The target is a bacterial Toprim domain-containing protein.

Target sequence: MDGERIVIVEGITDKRKIKKILAEDIEIICTHGTLGIERMEELILDYNLDERRVYILVDEDDSGYKLRKQLTAELPHAVHIYIDKAFREVAATPEPELARALLNRHFKVKSIYLI

Starting nanobody, numbered sequentially like the target: QVQLQESGGGLVQAGGSLRLSCAAAGRTDNIALMGWFRQAPGKEREFVGTMYLEDGDTYYADSVKGRFIISRDNAKNTVYLQMNSLKPEDTAVYYCAAIKMTGGPTKADVYWGQGTQVTVSS

The predicted pose of the binder on its target:
Amino acid sequence: MDGERIVIVEGITDKRKIKKILAEDIEIICTHGTLGIERMEELILDYNLDERRVYILVDEDDSGYKLRKQLTAELPHAVHIYIDKAFREVAATPEPELARALLNRHFKVKSIYLI
Amino acid sequence: QVQLQESGGGLVQAGGSLRLSCAAAGRTDNIALMGWFRQAPGKEREFVGTMYLEDGDTYYADSVKGRFIISRDNAKNTVYLQMNSLKPEDTAVYYCAAIKMTGGPTKADVYWGQGTQVTVSS
Repeated sequence: MDGERIVIVEGITDKRKIKKILAEDIEIICTHGTLGIERMEELILDYNLDERRVYILVDEDDSGYKLRKQLTAELPHAVHIYIDKAFREVAATPEPELARALLNRHFKVKSIYLI
Repeated sequence: QVQLQESGGGLVQAGGSLRLSCAAAGRTDNIALMGWFRQAPGKEREFVGTMYLEDGDTYYADSVKGRFIISRDNAKNTVYLQMNSLKPEDTAVYYCAAIKMTGGPTKADVYWGQGTQVTVSS
């Protein structure tokens, strides 16, 4: 699959934090919580997710588990990025931990966040 | 388990050039990136540049972009910093760092060299 990489997160705070850490230009889209069937279909079509390298990075709380399940059912090819569940939220995850999670999935990050 | 040794520092006049080396020894498998940081007296350590070892991609701080070039010698586990058009504000102790991914998906070890002094006179 040679499609452009795209990351799915829950909210704008998550997106801003990830953009700050990344050393490369990556498209990041926000679901703004869990999705109804129609919103899921719109997201897939609008962003051509079936043809892209999709990464799922969501919270380790009840809404995040539900959203990850929804996305997995529709996008079985997606790669999952996990934060330590002790932090519960992407936005609450320390920058070094989040940077390492991204690096582990072969995203290039600003090395200042790895130290 | 990784030892980093910088070399090549010294005194140079403004406008001059200098090449730093960082040799990695020990358990060097799974090093994801190597990079350079610097620290001037009374200041915090600042980022200079990084190379991702898988593909050789580099990125740099804005203050050195276009003047500094990171390269490597794969046969010797050595990363270099070619510093051109040096300015007095480049005066600092330069540190090599390596990031080695370990165990878990958010686990990495950071290794530092001892530093090498670069002094740029006007």

All structures here are computed, and every change in binding reflects how a structure predictor rates the interface, not a measurement.

The first mutant is D57E+K107P, and it is predicted to bind more strongly than the starting nanobody. In CDR2, E57 keeps the salt bridge to target K108, though it no longer packs against it. In CDR3, K107 only grazed target R100, whereas proline rests against E97, R100 and A101. Seating a rigid ring on that helix may help, but the whole pose also shifts. This becomes the parent sequence.

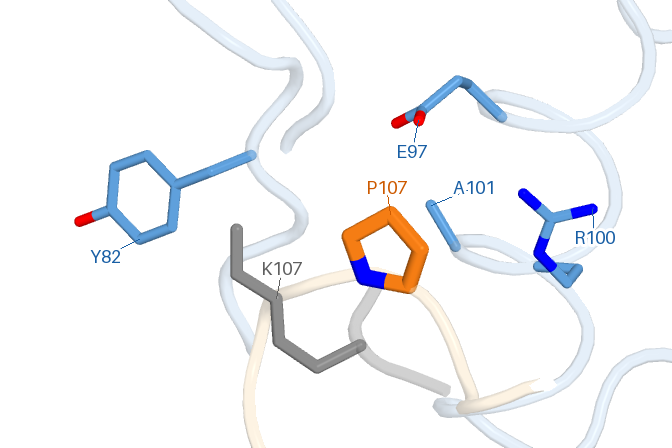
K107P near target Y82, E97, R100 and A101 (blue), with the old side chain (gray) overlaid on the new pose (orange). The close-ups each come from a single predicted structure, whose polar contacts are dashed; the text goes by what most predictions agree on, which may be fewer bonds.

Next is P105N+T106G in CDR3: likely a better binder than the parent sequence. N105 retains proline's packing and backbone hydrogen bond with target Y82, and its amide adds a hydrogen bond to target R105. Position 106 bonds to target N104 through its backbone, which glycine does too. The extra polar contact is a plausible reason for the gain, and both mutations carry forward.

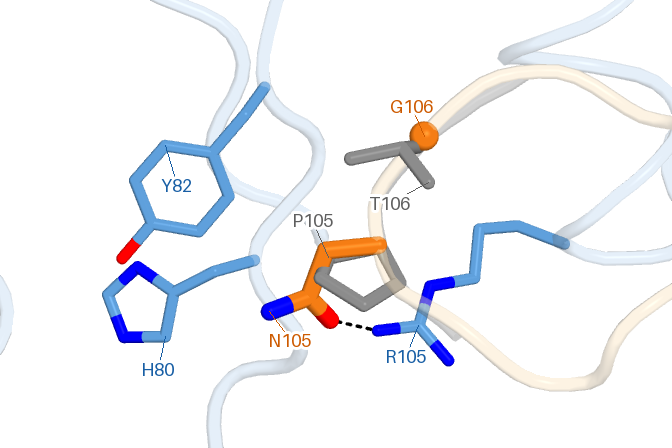
P105N+T106G beside target H80, Y82 and R105.

With P107D+V110A, the complex is expected to form far less readily. Aspartate gives up proline's contact with target R100 and finds no lasting partner. Valine lay against target R100 and I115, while the smaller alanine only brushes L114 and I115. The pose shifts, probably because two nonpolar supports go at once.

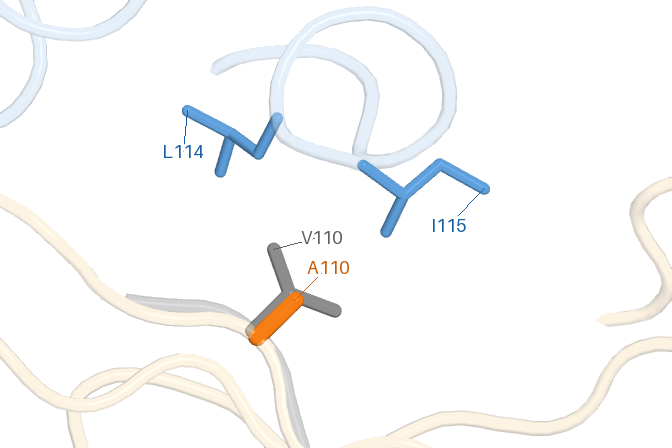
V110A near target L114 and I115, with the old binder overlaid on the new pose.

The M101L+A108G mutant's predicted affinity sinks far below that of the parent sequence. Leucine keeps methionine's contact with target H106 and trades N104 for L103. Glycine preserves one of alanine's two backbone hydrogen bonds to target R100 and loses the packing on N104. Removing the methyl group may loosen CDR3, whose backbone bond to target Y82 also disappears.

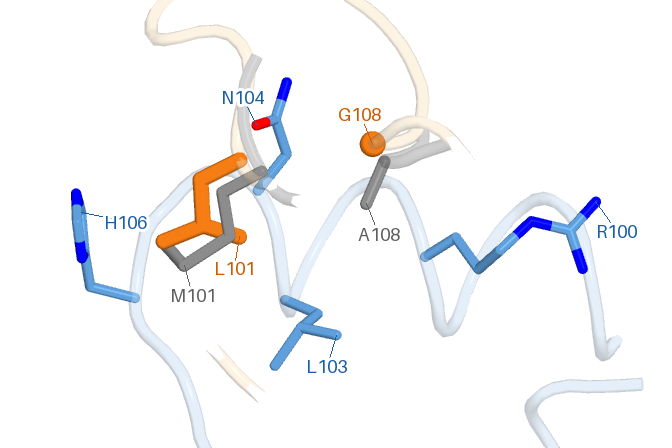
M101L+A108G with target R100, L103, N104 and H106.

N105W+A108Q should, by prediction, bind the target much less tightly. Tryptophan abandons target Y82 and R105 for D84, and glutamine loses everything alanine had with R100 and N104. The pose moves, breaking the hydrogen bond from binder T50 to target S111. With both glycine and glutamine appearing in poor mutants, position 108 may be sized for alanine.

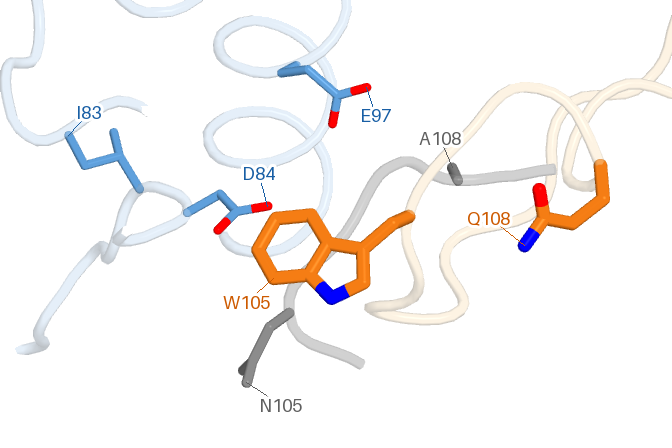
N105W+A108Q near target I83, D84 and E97, with the old binder overlaid on the new pose.

My read on A32F+Y52W is a large loss in predicted affinity. In CDR1, phenylalanine fails to keep alanine's contact with target L103. In CDR2, tyrosine packed on target L103 and K108 and hydrogen-bonded to the V109 backbone. Tryptophan touches L103 and L114 but lacks that bond, and the salt bridge from binder D55 to target K108 goes too. Extra bulk seems a poor substitute for a well-placed polar group.

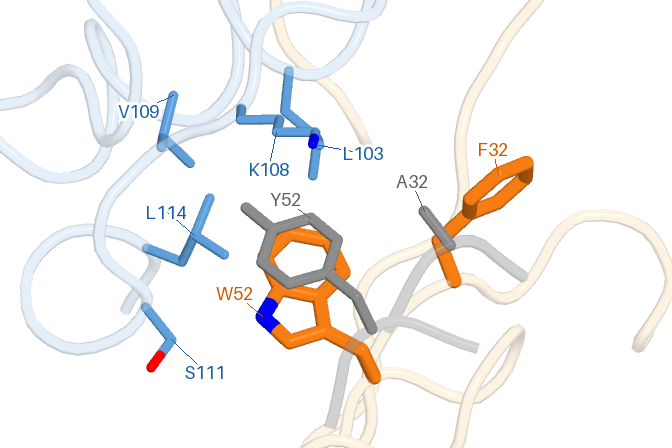
A32F+Y52W with target L103, K108, V109, S111 and L114.

The I99P+G106E mutant is modelled as binding far more weakly than the parent sequence. Isoleucine sat against the hydrophobic target residues L103, L114 and I115, and glycine bonded to N104. The mutant has no reliable placement, so its contacts cannot be read. Proline may distort the base of CDR3, or glutamate may not suit the loop.

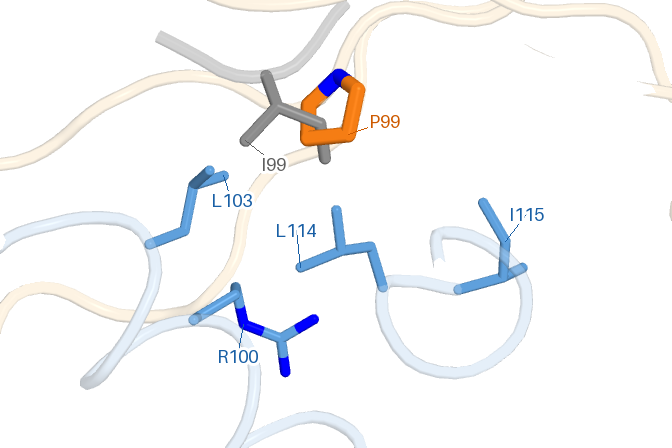
I99P with target R100, L103, L114 and I115.

N105M+G106R is likely a poorer binder. Methionine still leans on target Y82, but the hydrogen bonds to Y82 and R105 are gone. Arginine merely repeats glycine's backbone bond to target N104, so the mutant appears to surrender polar contacts for little return.

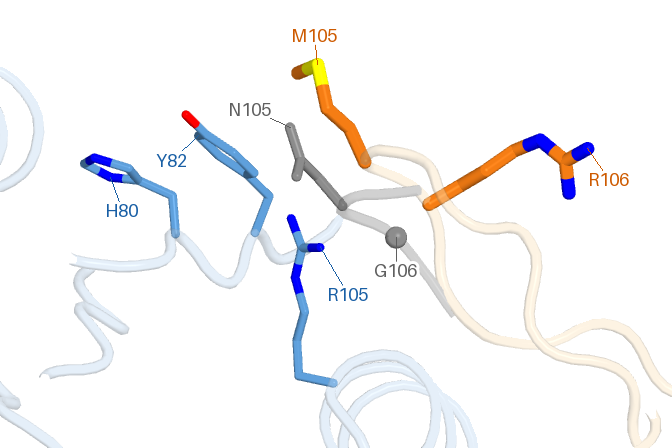
N105M+G106R beside target H80, Y82 and R105.

If the binder takes L33I+P107K, the complex is predicted to form about as readily. CDR1 position 33 switches from target L114 to L103. Lysine packs along target E97, R100 and A101 and forms a salt bridge with E97, but also brings its positive charge close to R100. Attraction and repulsion may offset each other, and the parent sequence stays.

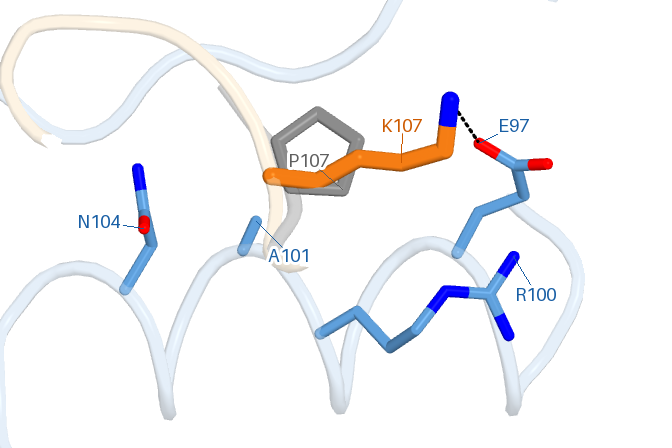
P107K with target E97, R100, A101 and N104.

For M101L+G103Y, computed affinity stays roughly level. Leucine contacts target L103 in place of N104 and H106. Binder G103 hardly reached target N104, and tyrosine finds no stable partner. Neither mutation is kept, but the tolerance of leucine here suggests that A108G was the costlier half of M101L+A108G.

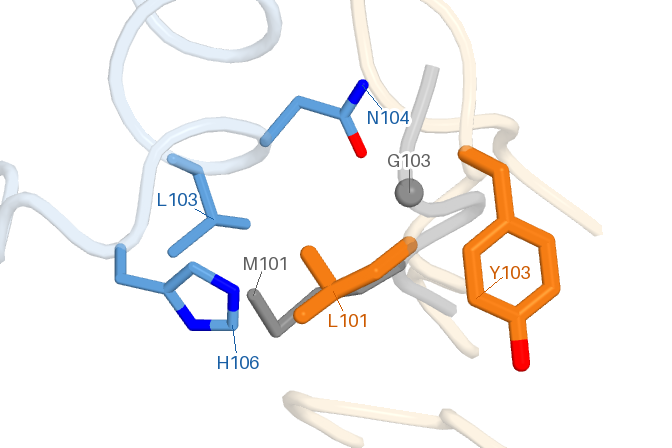
M101L+G103Y near target L103, N104 and H106.

M101L+V110L is expected to bind more tightly than the parent sequence. L101 now packs on both target L103 and N104, pairing leucine with leucine. L110 only skims target R100, L114 and I115, where valine packed on R100 and I115, and binder I99 swaps target I115 for R100. These contacts do not clearly explain the gain. The mutant becomes the new parent sequence.

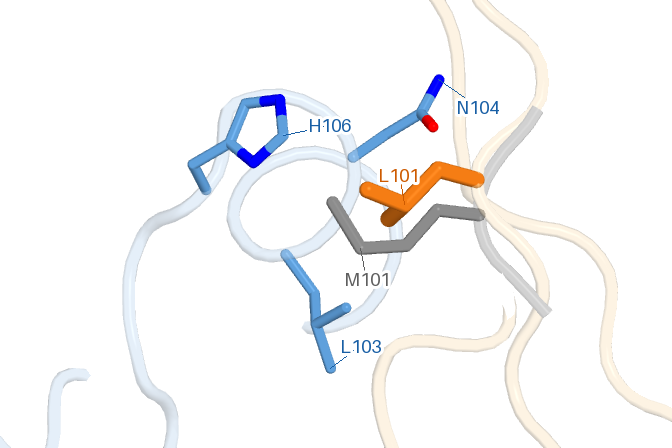
M101L with target L103, N104 and H106.

For Y52F+G106S, the forecast is a steep drop in affinity. Without tyrosine's hydroxyl, F52 makes no hydrogen bond to the target V109 backbone and only grazes L103, V109 and S111. Serine keeps the backbone bond to target N104, although neighbouring binder N105 loses its bond to Y82. The hydroxyl probably holds the ring in place, but serine may share the blame.

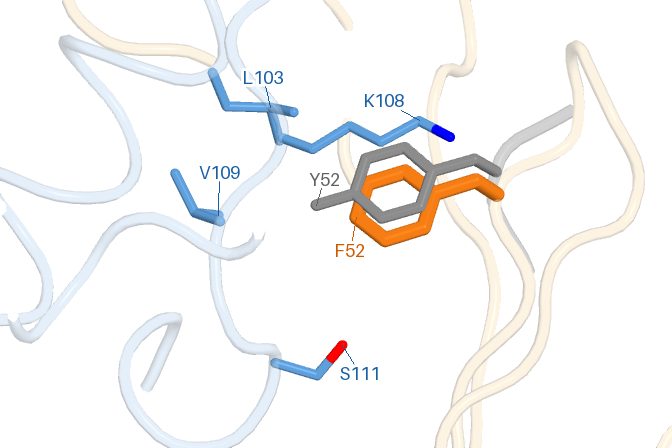
Y52F near target L103, K108, V109 and S111.

The Y52A+L101A mutant is predicted to bind far more weakly. A52 has no consistent contact, and A101 scarcely reaches target L103, N104 and H106. Both original side chains covered target L103, so trimming them likely leaves that hydrophobic spot poorly buried. New backbone bonds from binder G103 do not appear to compensate.

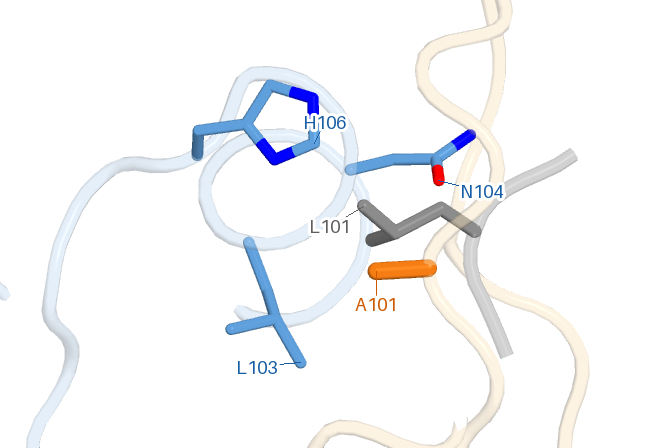
L101A near target L103, N104 and H106.

L101R+G106A is likely on par with the parent sequence, which stays. Arginine gives up packing on target L103 but hydrogen-bonds to its backbone and to H106, while lying against N104 and H106. Alanine keeps the backbone bond to target N104. Position 101 seems able to use a long side chain of either polar or nonpolar character.

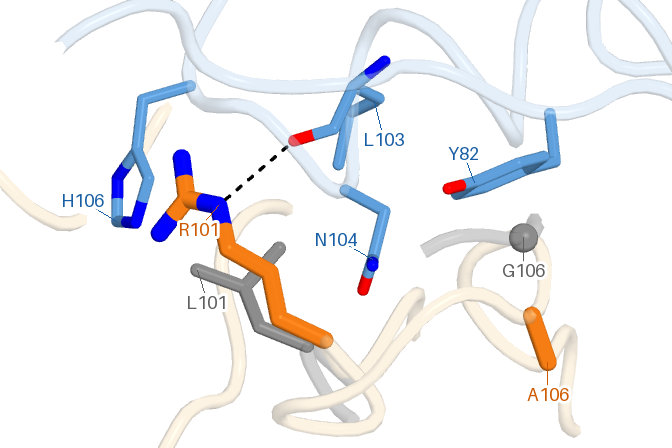
L101R+G106A with target Y82, L103, N104 and H106.

With Y52A+T102H, the modelled complex forms less readily. Histidine preserves both of threonine's hydrogen bonds to target N104 and adds packing there. A52 again loses all of tyrosine's contacts, and binder D55 parts from target K108. The missing tyrosine is the likelier cause.

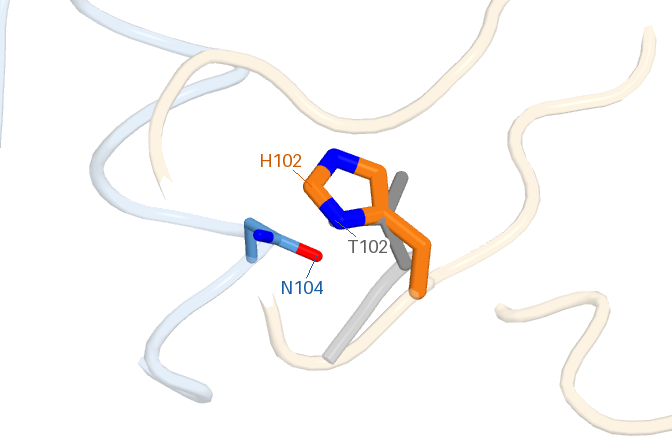
T102H beside target N104.

The Y52I+L110D mutant's predicted affinity falls far below that of the parent sequence, and it has no dependable pose. Isoleucine cannot supply tyrosine's hydrogen bond to target V109, and aspartate puts a charge where leucine bordered the hydrophobic target L114 and I115. Either could be damaging.

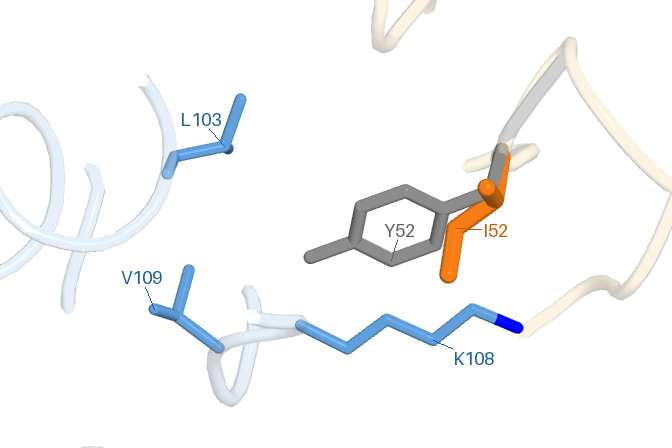
Y52I near target L103, K108 and V109, with the mutant overlaid on the earlier design's pose.

N105Y+P107F should bind about as well as the parent sequence in the prediction. Tyrosine packs on target H80 and Y82 but drops asparagine's hydrogen bonds. Phenylalanine extends proline's footprint on target E97 and R100 to I83, D84 and A101. Meanwhile binder L33, I99 and L101 each lose a contact, which may cancel the added aromatic packing. Neither mutation is kept.

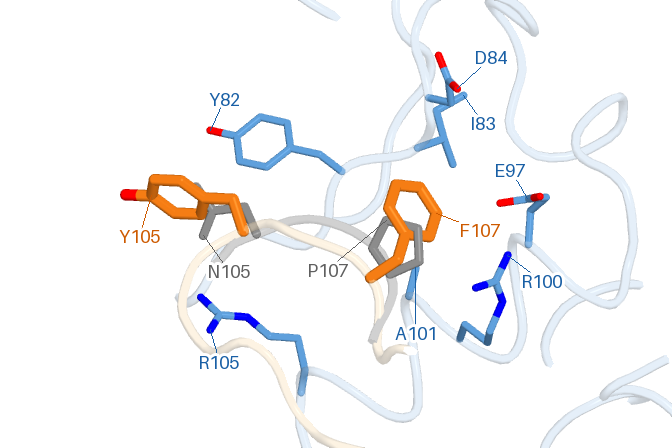
N105Y+P107F with target Y82, I83, D84, E97, R100, A101 and R105.

The best design overall carries D57E+M101L+P105N+T106G+K107P+V110L. It has a confidently modelled interface and is predicted to bind far better than the starting nanobody.

Final sequence: QVQLQESGGGLVQAGGSLRLSCAAAGRTDNIALMGWFRQAPGKEREFVGTMYLEDGETYYADSVKGRFIISRDNAKNTVYLQMNSLKPEDTAVYYCAAIKLTGGNGPADLYWGQGTQVTVSS

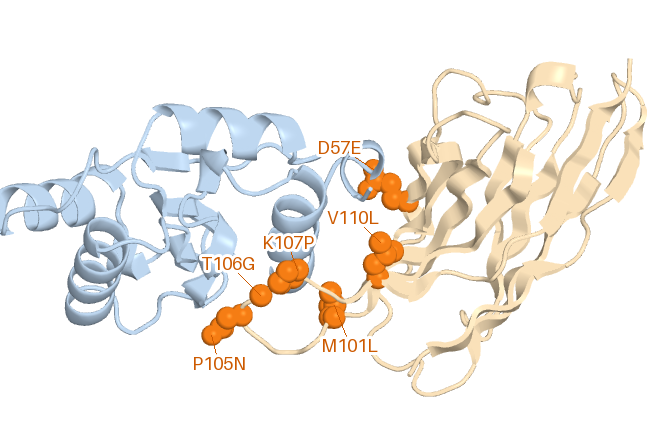
The final complex, with the target pale blue, the binder pale orange and the side chains that differ from the start as orange spheres.

Because the mutations came in pairs, the lessons for single positions are inferences. Most consistently, the predictions favor tyrosine at binder position 52, packing on target L103 and K108 and bonding to the V109 backbone. Every mutant that replaced it fared worse. Around it, the best design has acidic residues at 55 and 57 facing target K108, and T50 bonding to target S111. Binder L33, F37, I99 and W112 provide nonpolar cover for target L103, L114 and I115.

In CDR3, the predictions favor a substantial side chain at 101, such as leucine, and alanine at 108, whose backbone bonds to target R100. Target N104 draws hydrogen bonds from binder 102, 104 and 106, with glycine or alanine the safest choice at 106. Position 105 does well with asparagine against target Y82 and R105, and tolerates tyrosine. Position 107 suits side chains that pack along target E97 and R100, whether proline, lysine or phenylalanine, and 110 suits leucine or valine. The predictions argue against aspartate at 107 or 110, alanine at 101 or 110, proline at 99, and glycine or glutamine at 108.